Side-chain swaps in a minibinder against a cystatin domain-containing protein

The target is a cystatin domain-containing protein from Acereae, and the sequence used may represent just one domain of it.

Target sequence: MAEEFHRKCEFIYPPDGSWDHTPVKAESDSPEDQIYAVYANQLRATEGFHAQPPAEPDIPDACCDWIVPDEVDSKWTIEAANAAIKKFNELKGADLRLIDIKDSNSQMVAGFIHFLTLQCSDDHFYEAKIYMPITGDCQLFIFRPAKYWPWPRKDKNTNEEGDAEPEGSQVIGKKRKE

The starting design is a minibinder of 66 residues: MEEEIEVTFNVKLKDSDGEEKEFTVVVRTDNPALLDYIERAAKKLERMGGTAEDLKKVIKEALKLQ

Folding the sequences together gives this model.
């Protein structure tokens, strides 16, 4: 408890209430819309950090700014992970090193916002949200002990998984990644 | 002095009929970061099952940021 309190004081958290966890409803009863509602709700439940994409992502209306999976071994994902850790170390005087990237999603927004789940040299897991502009300096929004890892995890009411009450959020269009 | 470079790459995207086709993308710019962004965006659209029109929009918007 005391150790976790001190670690929380050293981390970078989003503002309270800045993320809408409210589930969304499928647009129709079609199987495709149900599958994409499940995907969107996984992202909403995990602040964009985790979701399992549909096996056949065929969404011609997919908005380019959706949060979608990355390959964890891509050069862009590795660059974002290293940038997040470097920025965190500089801001907080830490000495973390990257061990592994456990999961990665990103959102295309004149550059990319990355949602990273990282294992670092202290054998702890972290979540990082970092903006990597096309040009210029990156901006670190979140760097904290992982809140949603391991994933998936069993919810209190697993029978209610995937149902949603929408507020018009749009987060779909991801290919499955191993 | 800044020289524009031309980069060409191939990507598999859906055409207007929804058929997966291989497209050749040609980009001319003097900004290497823009080329990297366009390559990344094209790969992302390929994985999402995106269309050539989607990529065209992304490139057009990215070029406005120069």
């Amino acid at each position: 408890m005391a150790e976790e309190f001190h670690r929380k004081c050293e981390f970078i958290y989003p503002p309270d209430g800045s993320w809408d966890h409210t589930p969304v409803k499928a647009e129709s009863d079609s199987p495709e819309d149900q599958i994409y509602a499940v995907y969107a709700n996984q992202l909403r439940a995990t602040e964009g950090f985790h979701a399992q994409p549909p096996a056949e992502p065929d969404i011609p209306d997919a908005c380019c700014d959706w949060i979608v999976p990355d390959e964890v071994d891509s050069k862009w994902t590795i660059e974002a992970a290293n940038a997040a850790i470097k920025k965190f170390n500089e801001l907080k005087g830490a000495d973390l090193r990257l061990i592994d990237i456990k999961d990665s999603n990103s959102q295309m927004v004149a550059g990319f916002i990355h949602f990273l789940t990282l294992q670092c040299s202290d054998d702890h897991f972290y979540e990082a949200k970092i903006y990597m502009p096309i040009t210029g300096d990156c901006q670190l929004f979140i760097f904290r002990p992982a809140k949603y890892w391991p994933w998936p995890r069993k919810d209190k009411n697993t029978n209610e998984e995937g149902d949603a009450e929408p507020e018009g959020s749009q987060v779909i269009g991801k290919k499955r990644k191993e | 002095m800044e020289e524009e470079i031309e980069v060409t790459f191939n990507v598999k995207l859906k055409d207007s009929d929804g058929e997966e086709k291989e497209f050749t993308v040609v980009v001319r710019t003097d900004n290497p970061a823009l080329l990297d962004y366009i390559e990344r965006a094209a790969k992302k659209l390929e994985r999402m099952g995106g269309t050539a029109e989607d990529l065209k929009k992304v490139i057009k918007e990215a070029l406005k940021l120069q």

The site on the target spans helical residues (K75, W76, E79), strand residues (S106 to M108, F112, H114) and loops that include A62, V68 to E71, G111 and I134. The binder faces it mainly with its first helix. All structures and effects on binding described here are computed, not measured, and reflect how a structure predictor judges the interface. Each mutant is made from the current lead, initially the starting design, and compared with it. Swaps always refer to binder residues.

1. The first mutant is R47->K. R47, in the first helix, rests against target E71. Predicted binding is essentially unchanged, and the starting design remains the lead. The lysine forms a salt bridge with E71, while binder K44 loses a hydrogen bond to the backbone of target S106. Either positive side chain seems to suit this acidic loop.

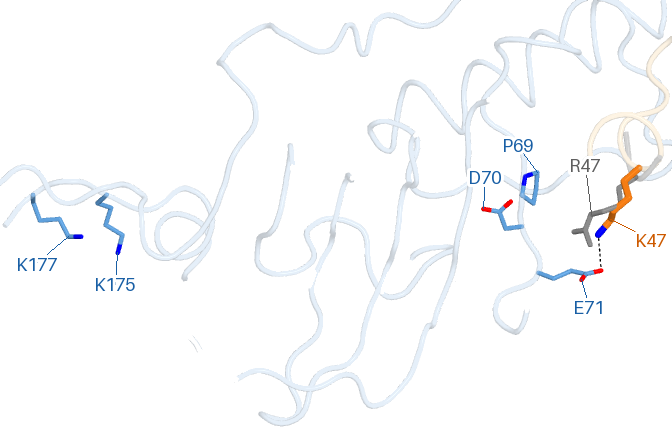
R47->K near target P69, D70 and E71, with the old side chain in gray, the new one in orange and target residues in blue. Only one of the repeated predictions is pictured each time, with dashes for its possible hydrogen bonds; the text follows the consensus of the predictions, so the two can differ.

2. A33->V/R40->W/K44->E/M48->S changes four positions along the first helix. A33 touches target I134, and R40 lies against target W76 and F112 while hydrogen bonding to H114. K44 contacts target V68 and F112 and hydrogen bonds to S106, and M48 also meets V68. Predicted binding is far weaker, and the mutant is discarded. It cannot be placed reliably on the target, so its contacts are unknown. A glutamate near the target's acidic loop and a bulky indole beside W76 are plausible liabilities, but no single swap can be blamed.

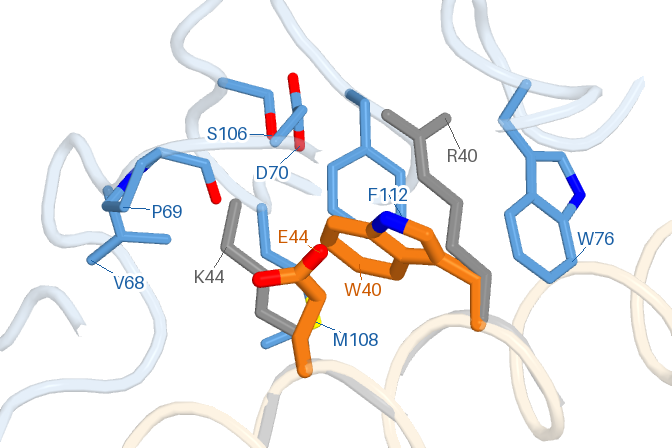
R40->W/K44->E, with the mutant laid onto the earlier design's pose, near target V68, D70, W76, S106 and F112.

3. Y37->M replaces a first-helix tyrosine that sits against target A110, G111, F112 and I134. This one swap is predicted to be very harmful and is not kept. The model no longer settles on a dependable binding position. Methionine is hydrophobic but flexible, which suggests that this patch needs the broad, rigid face of a ring.

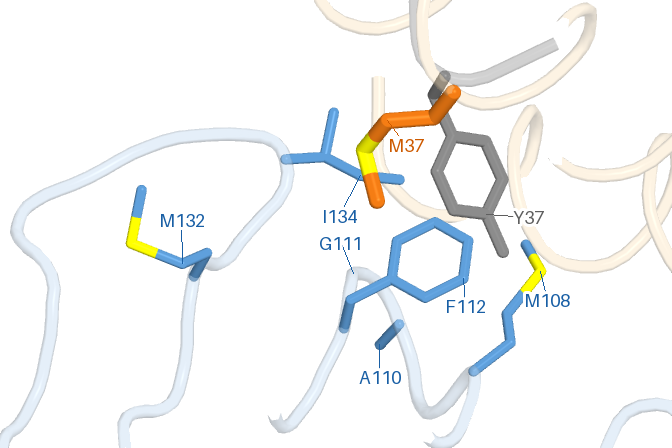
Y37->M beside target A110, G111, F112 and I134.

4. The next mutant is Y37->E/R40->H/R47->N/L65->R. Y37 covers the target patch around F112, R40 contacts target W76, F112 and H114, and R47 touches target E71. L65, in the second helix, meets target A110. Predicted binding is much weaker, so the lead stays as it is. Again there is no trustworthy pose to inspect. Given mutant 3, exchanging the ring at 37 for a charge could be enough to account for the result, although the other swaps may contribute.

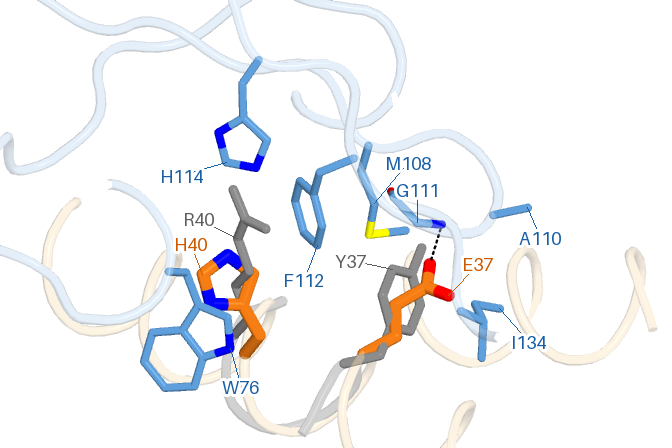
Y37->E/R40->H among target W76, G111, F112, H114 and I134.

5. K44->W alters the lysine that lies along target V68 and F112 and hydrogen bonds to both the side chain and backbone of target S106. Predicted binding is stronger, and this mutant becomes the current lead. The tryptophan retains V68, F112 and a hydrogen bond to S106, and adds target A62 and M108. Elsewhere, binder R40 and R47 gain salt bridges with target D70, while binder A33 and V58 lose contact with target I134 and C64, respectively. The indole probably fills this largely nonpolar hollow better than lysine while still offering a hydrogen bond donor.

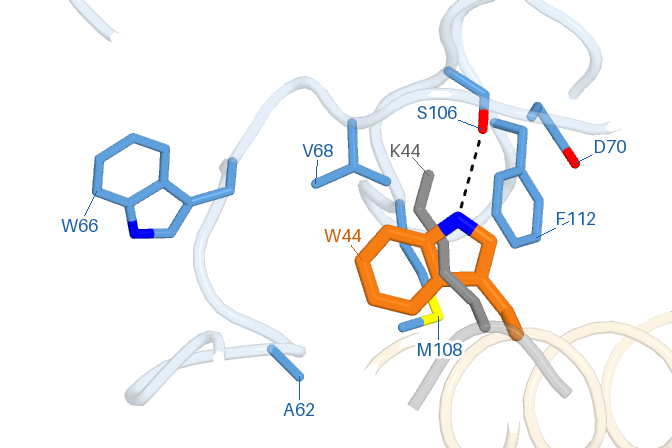
K44->W among target A62, V68, S106, M108 and F112.

6. M48->N falls one helical turn further on, where the lead's methionine touches target I59 and V68. The swap is predicted to be helpful and is carried forward. Asparagine keeps only the V68 contact, but binder L45 and D54 now reach target C63. The shorter side chain may let this end of the binder settle differently, though the contacts do not clearly explain the gain.

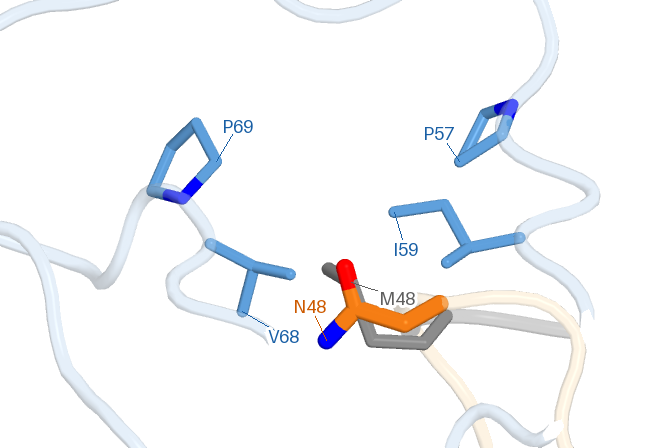
M48->N near target I59 and V68.

7. Y37->W enlarges the ring that, in the current lead, contacts target M108, A110, G111, F112 and I134. The result is weaker predicted binding, and the tyrosine stays. Tryptophan holds the other contacts but loses M108. Taken with the methionine result, this suggests that the patch selects for shape, with a six-membered ring fitting better than either a flexible chain or a larger indole.

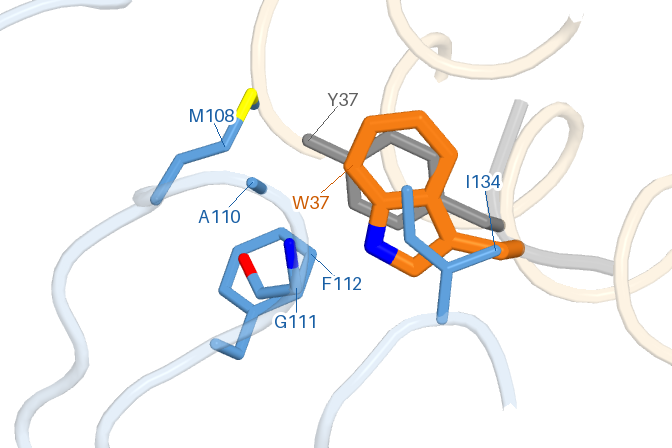
Y37->W against target M108, A110, G111, F112 and I134.

8. Y37->F/R40->H/T51->S/V58->T combines two swaps in the first helix, one in a loop and one in the second helix. Y37 occupies the patch just described. R40 lies against target W76 and F112, with a salt bridge to D70 and a hydrogen bond to H114. T51 has no lasting target contact, and V58 touches target M108. Together the swaps are predicted to be helpful, and all four enter the lead.

F37 keeps its target contacts except A110. H40 stays against W76 and F112 but gives up both polar links, S51 remains free of the target, and T58 still meets M108. The contacts of binder L45 and D54 with target C63 fade. Two compact rings may suit this aromatic surface, but the credit cannot be divided among the swaps. The tyrosine hydroxyl and the arginine's polar links at least appear dispensable in this setting.

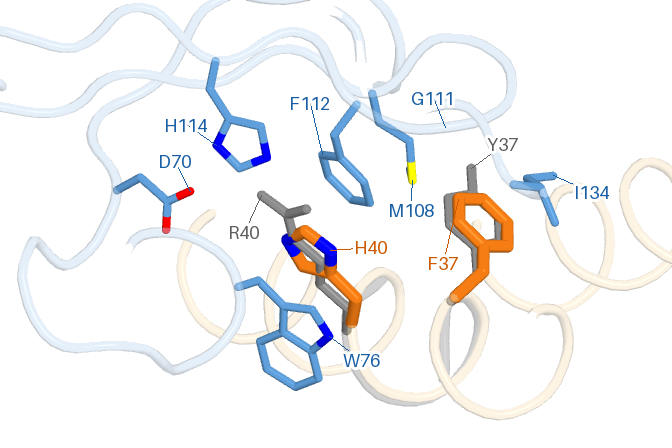
Y37->F/R40->H with target D70, W76, M108, F112, H114 and I134.

9. M1->N/L34->I pairs a change at the N-terminus, which makes no persistent target contact, with one in the first helix, where L34 only grazes target I134. Predicted binding is stronger, and this mutant takes over as the current lead. N1 still makes no lasting contact, and I34 brushes target I134 and T135. Such marginal contacts do not explain the improvement, and neither swap is tested alone.

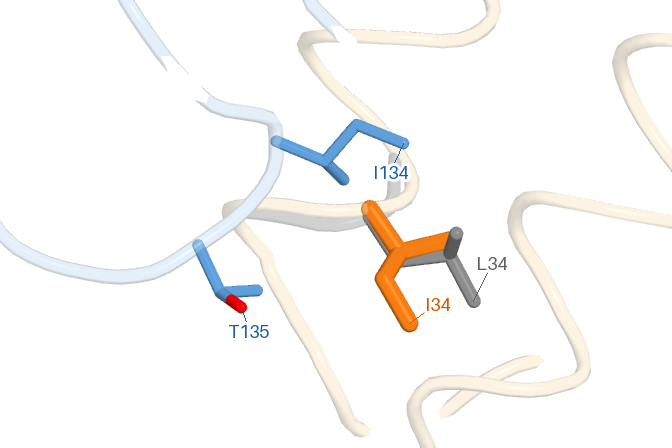
L34->I near target I134 and T135.

10. T58->K changes a second-helix threonine that, in the current lead, makes only glancing contact with target M108. The swap is predicted to be harmless but no help, and the lead is retained. The longer lysine reaches target C64 and M108. Binder W44 also picks up C64, and binder R47 gains a salt bridge with target E71. Additional contacts at the rim evidently need not improve the prediction.

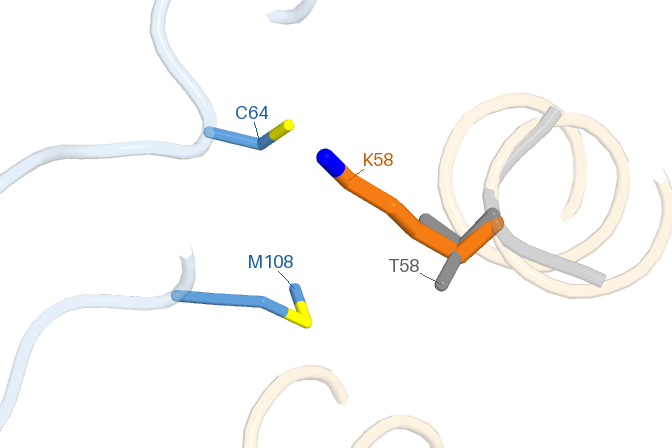
T58->K beside target C64 and M108.

11. R47->K is now tried in the current lead, where the arginine hydrogen bonds to the backbone of target P69, lies along D70 and E71, and forms a salt bridge with D70. Predicted binding hardly moves, and the arginine stays. Lysine preserves only the hydrogen bond to P69. The lost contacts seem to be worth little, perhaps because water competes for charged groups along this loop.

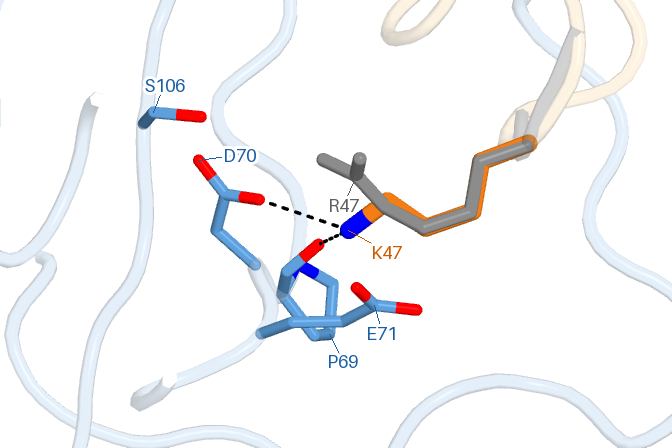
R47->K by target P69, D70 and E71.

12. A33->M/A41->D replaces two alanines in the first helix. A33 lightly touches target I134 and T135, and A41 just reaches target M108 and F112. The pair is predicted to be harmful and is dropped. M33 contacts target T135 and G136, and D41 presses against M108. Binder W44 and N48 both gain contact with target I59, with N48 also forming a backbone-to-backbone hydrogen bond to it. The cost of burying a carboxylate against nonpolar M108 may outweigh these additions, although the bulk of M33 could also be responsible.

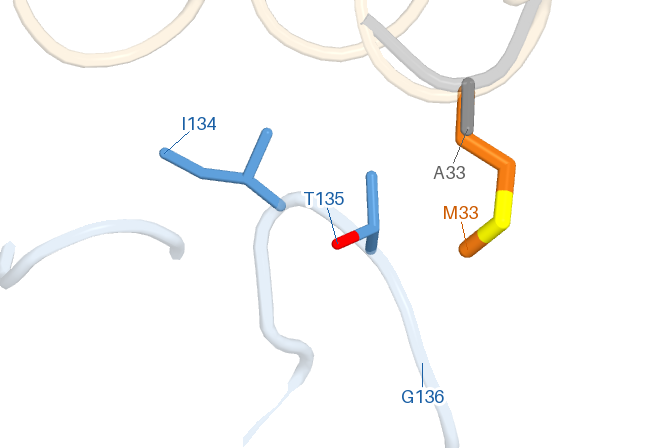
A33->M near target I134, T135 and G136.

13. L55->F alters a second-helix leucine that has no regular contact with the target. Predicted binding stays about level, and the swap is not adopted. The phenylalanine does not engage the target either, which probably explains why the larger side chain makes so little difference.

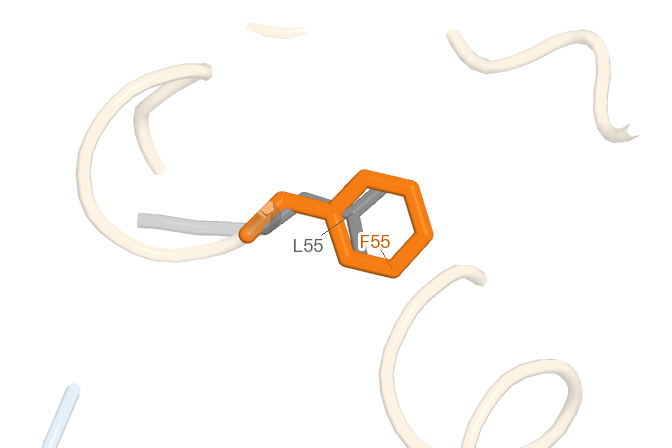
L55->F, with no target residue close enough to be drawn.

14. R47->K/D54->L changes the arginine that engages target P69, D70 and E71, along with a second-helix aspartate that skims target A62 and C63. The combination is predicted to be neutral, leaving the lead in place. K47 forms a salt bridge with target E71, and L54 meets target C64. Binder N48 gains contact with target I59, and binder S51 hydrogen bonds to target D61. These peripheral contacts appear to rearrange with little net effect.

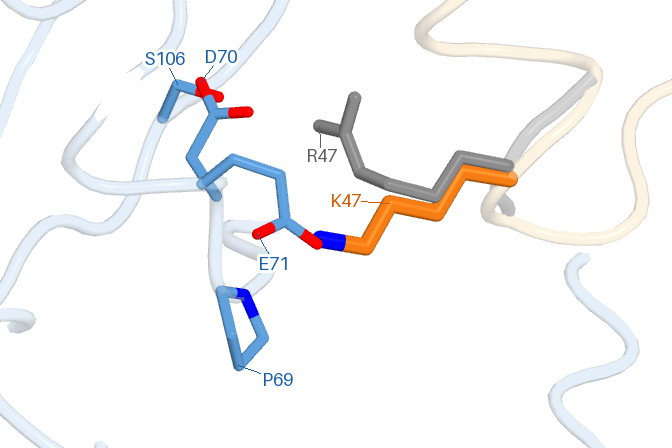
R47->K alongside target P69, D70 and E71.

15. G50->A adds a methyl group in the loop after the first helix, where the glycine makes faint contact with target A62. There is no appreciable change in predicted binding, and the glycine is kept. The alanine has no consistent target contact, suggesting that this position contributes little to the interface.

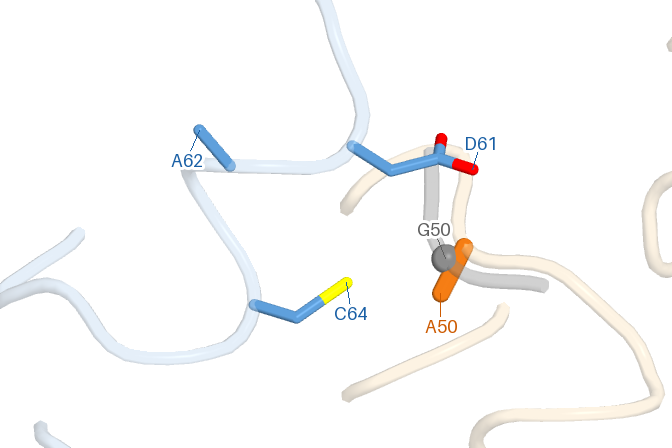
G50->A near target D61, A62 and C64.

The best design overall is mutant 9, which carries M1->N/L34->I/Y37->F/R40->H/K44->W/M48->N/T51->S/V58->T. Its predicted binding is far stronger than that of the starting design, and its interface is modelled with confidence.

Final sequence: NEEEIEVTFNVKLKDSDGEEKEFTVVVRTDNPAILDFIEHAAKWLERNGGSAEDLKKTIKEALKLQ

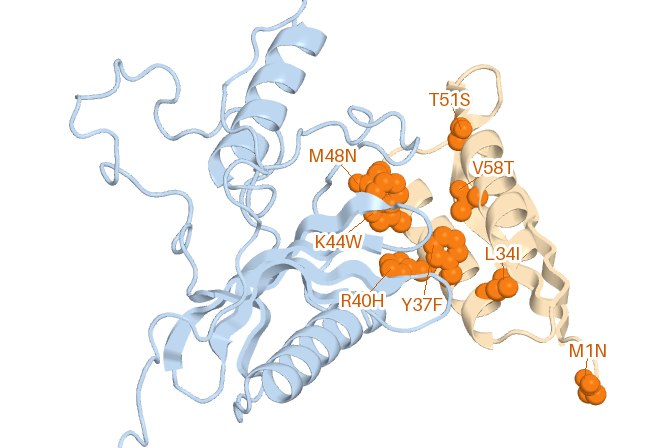
The whole final complex, with the target in pale blue, the binder in pale orange and side chains that differ from the start as orange spheres.

For this target, the predictions favor a helix that presents rings at binder positions 37, 40 and 44, all converging on target F112. Position 37 suits phenylalanine or tyrosine, against target M108, G111 and I134. Position 44 favors tryptophan over lysine, covering target A62, V68 and M108 while hydrogen bonding to S106. Position 40 accommodates histidine or arginine against target W76. At 48, asparagine is preferred to methionine beside target V68, and binder L45 and L65 add nonpolar contacts with target M108 and I134, respectively.

Complementary charges border this core. Arginine and lysine serve about equally at 47, by target D70 and E71. Binder D36 and E39 pair with target K75, although D36 also lies near the like-charged target E79, and binder K14 pairs with target D58. The predictions argue against methionine or tryptophan at 37 and, less certainly because the swaps come in groups, against acids at 37, 41 or 44 and extra bulk at 33. The swaps tried at 50, 54 and 55, and lysine at 58, bring no predicted advantage.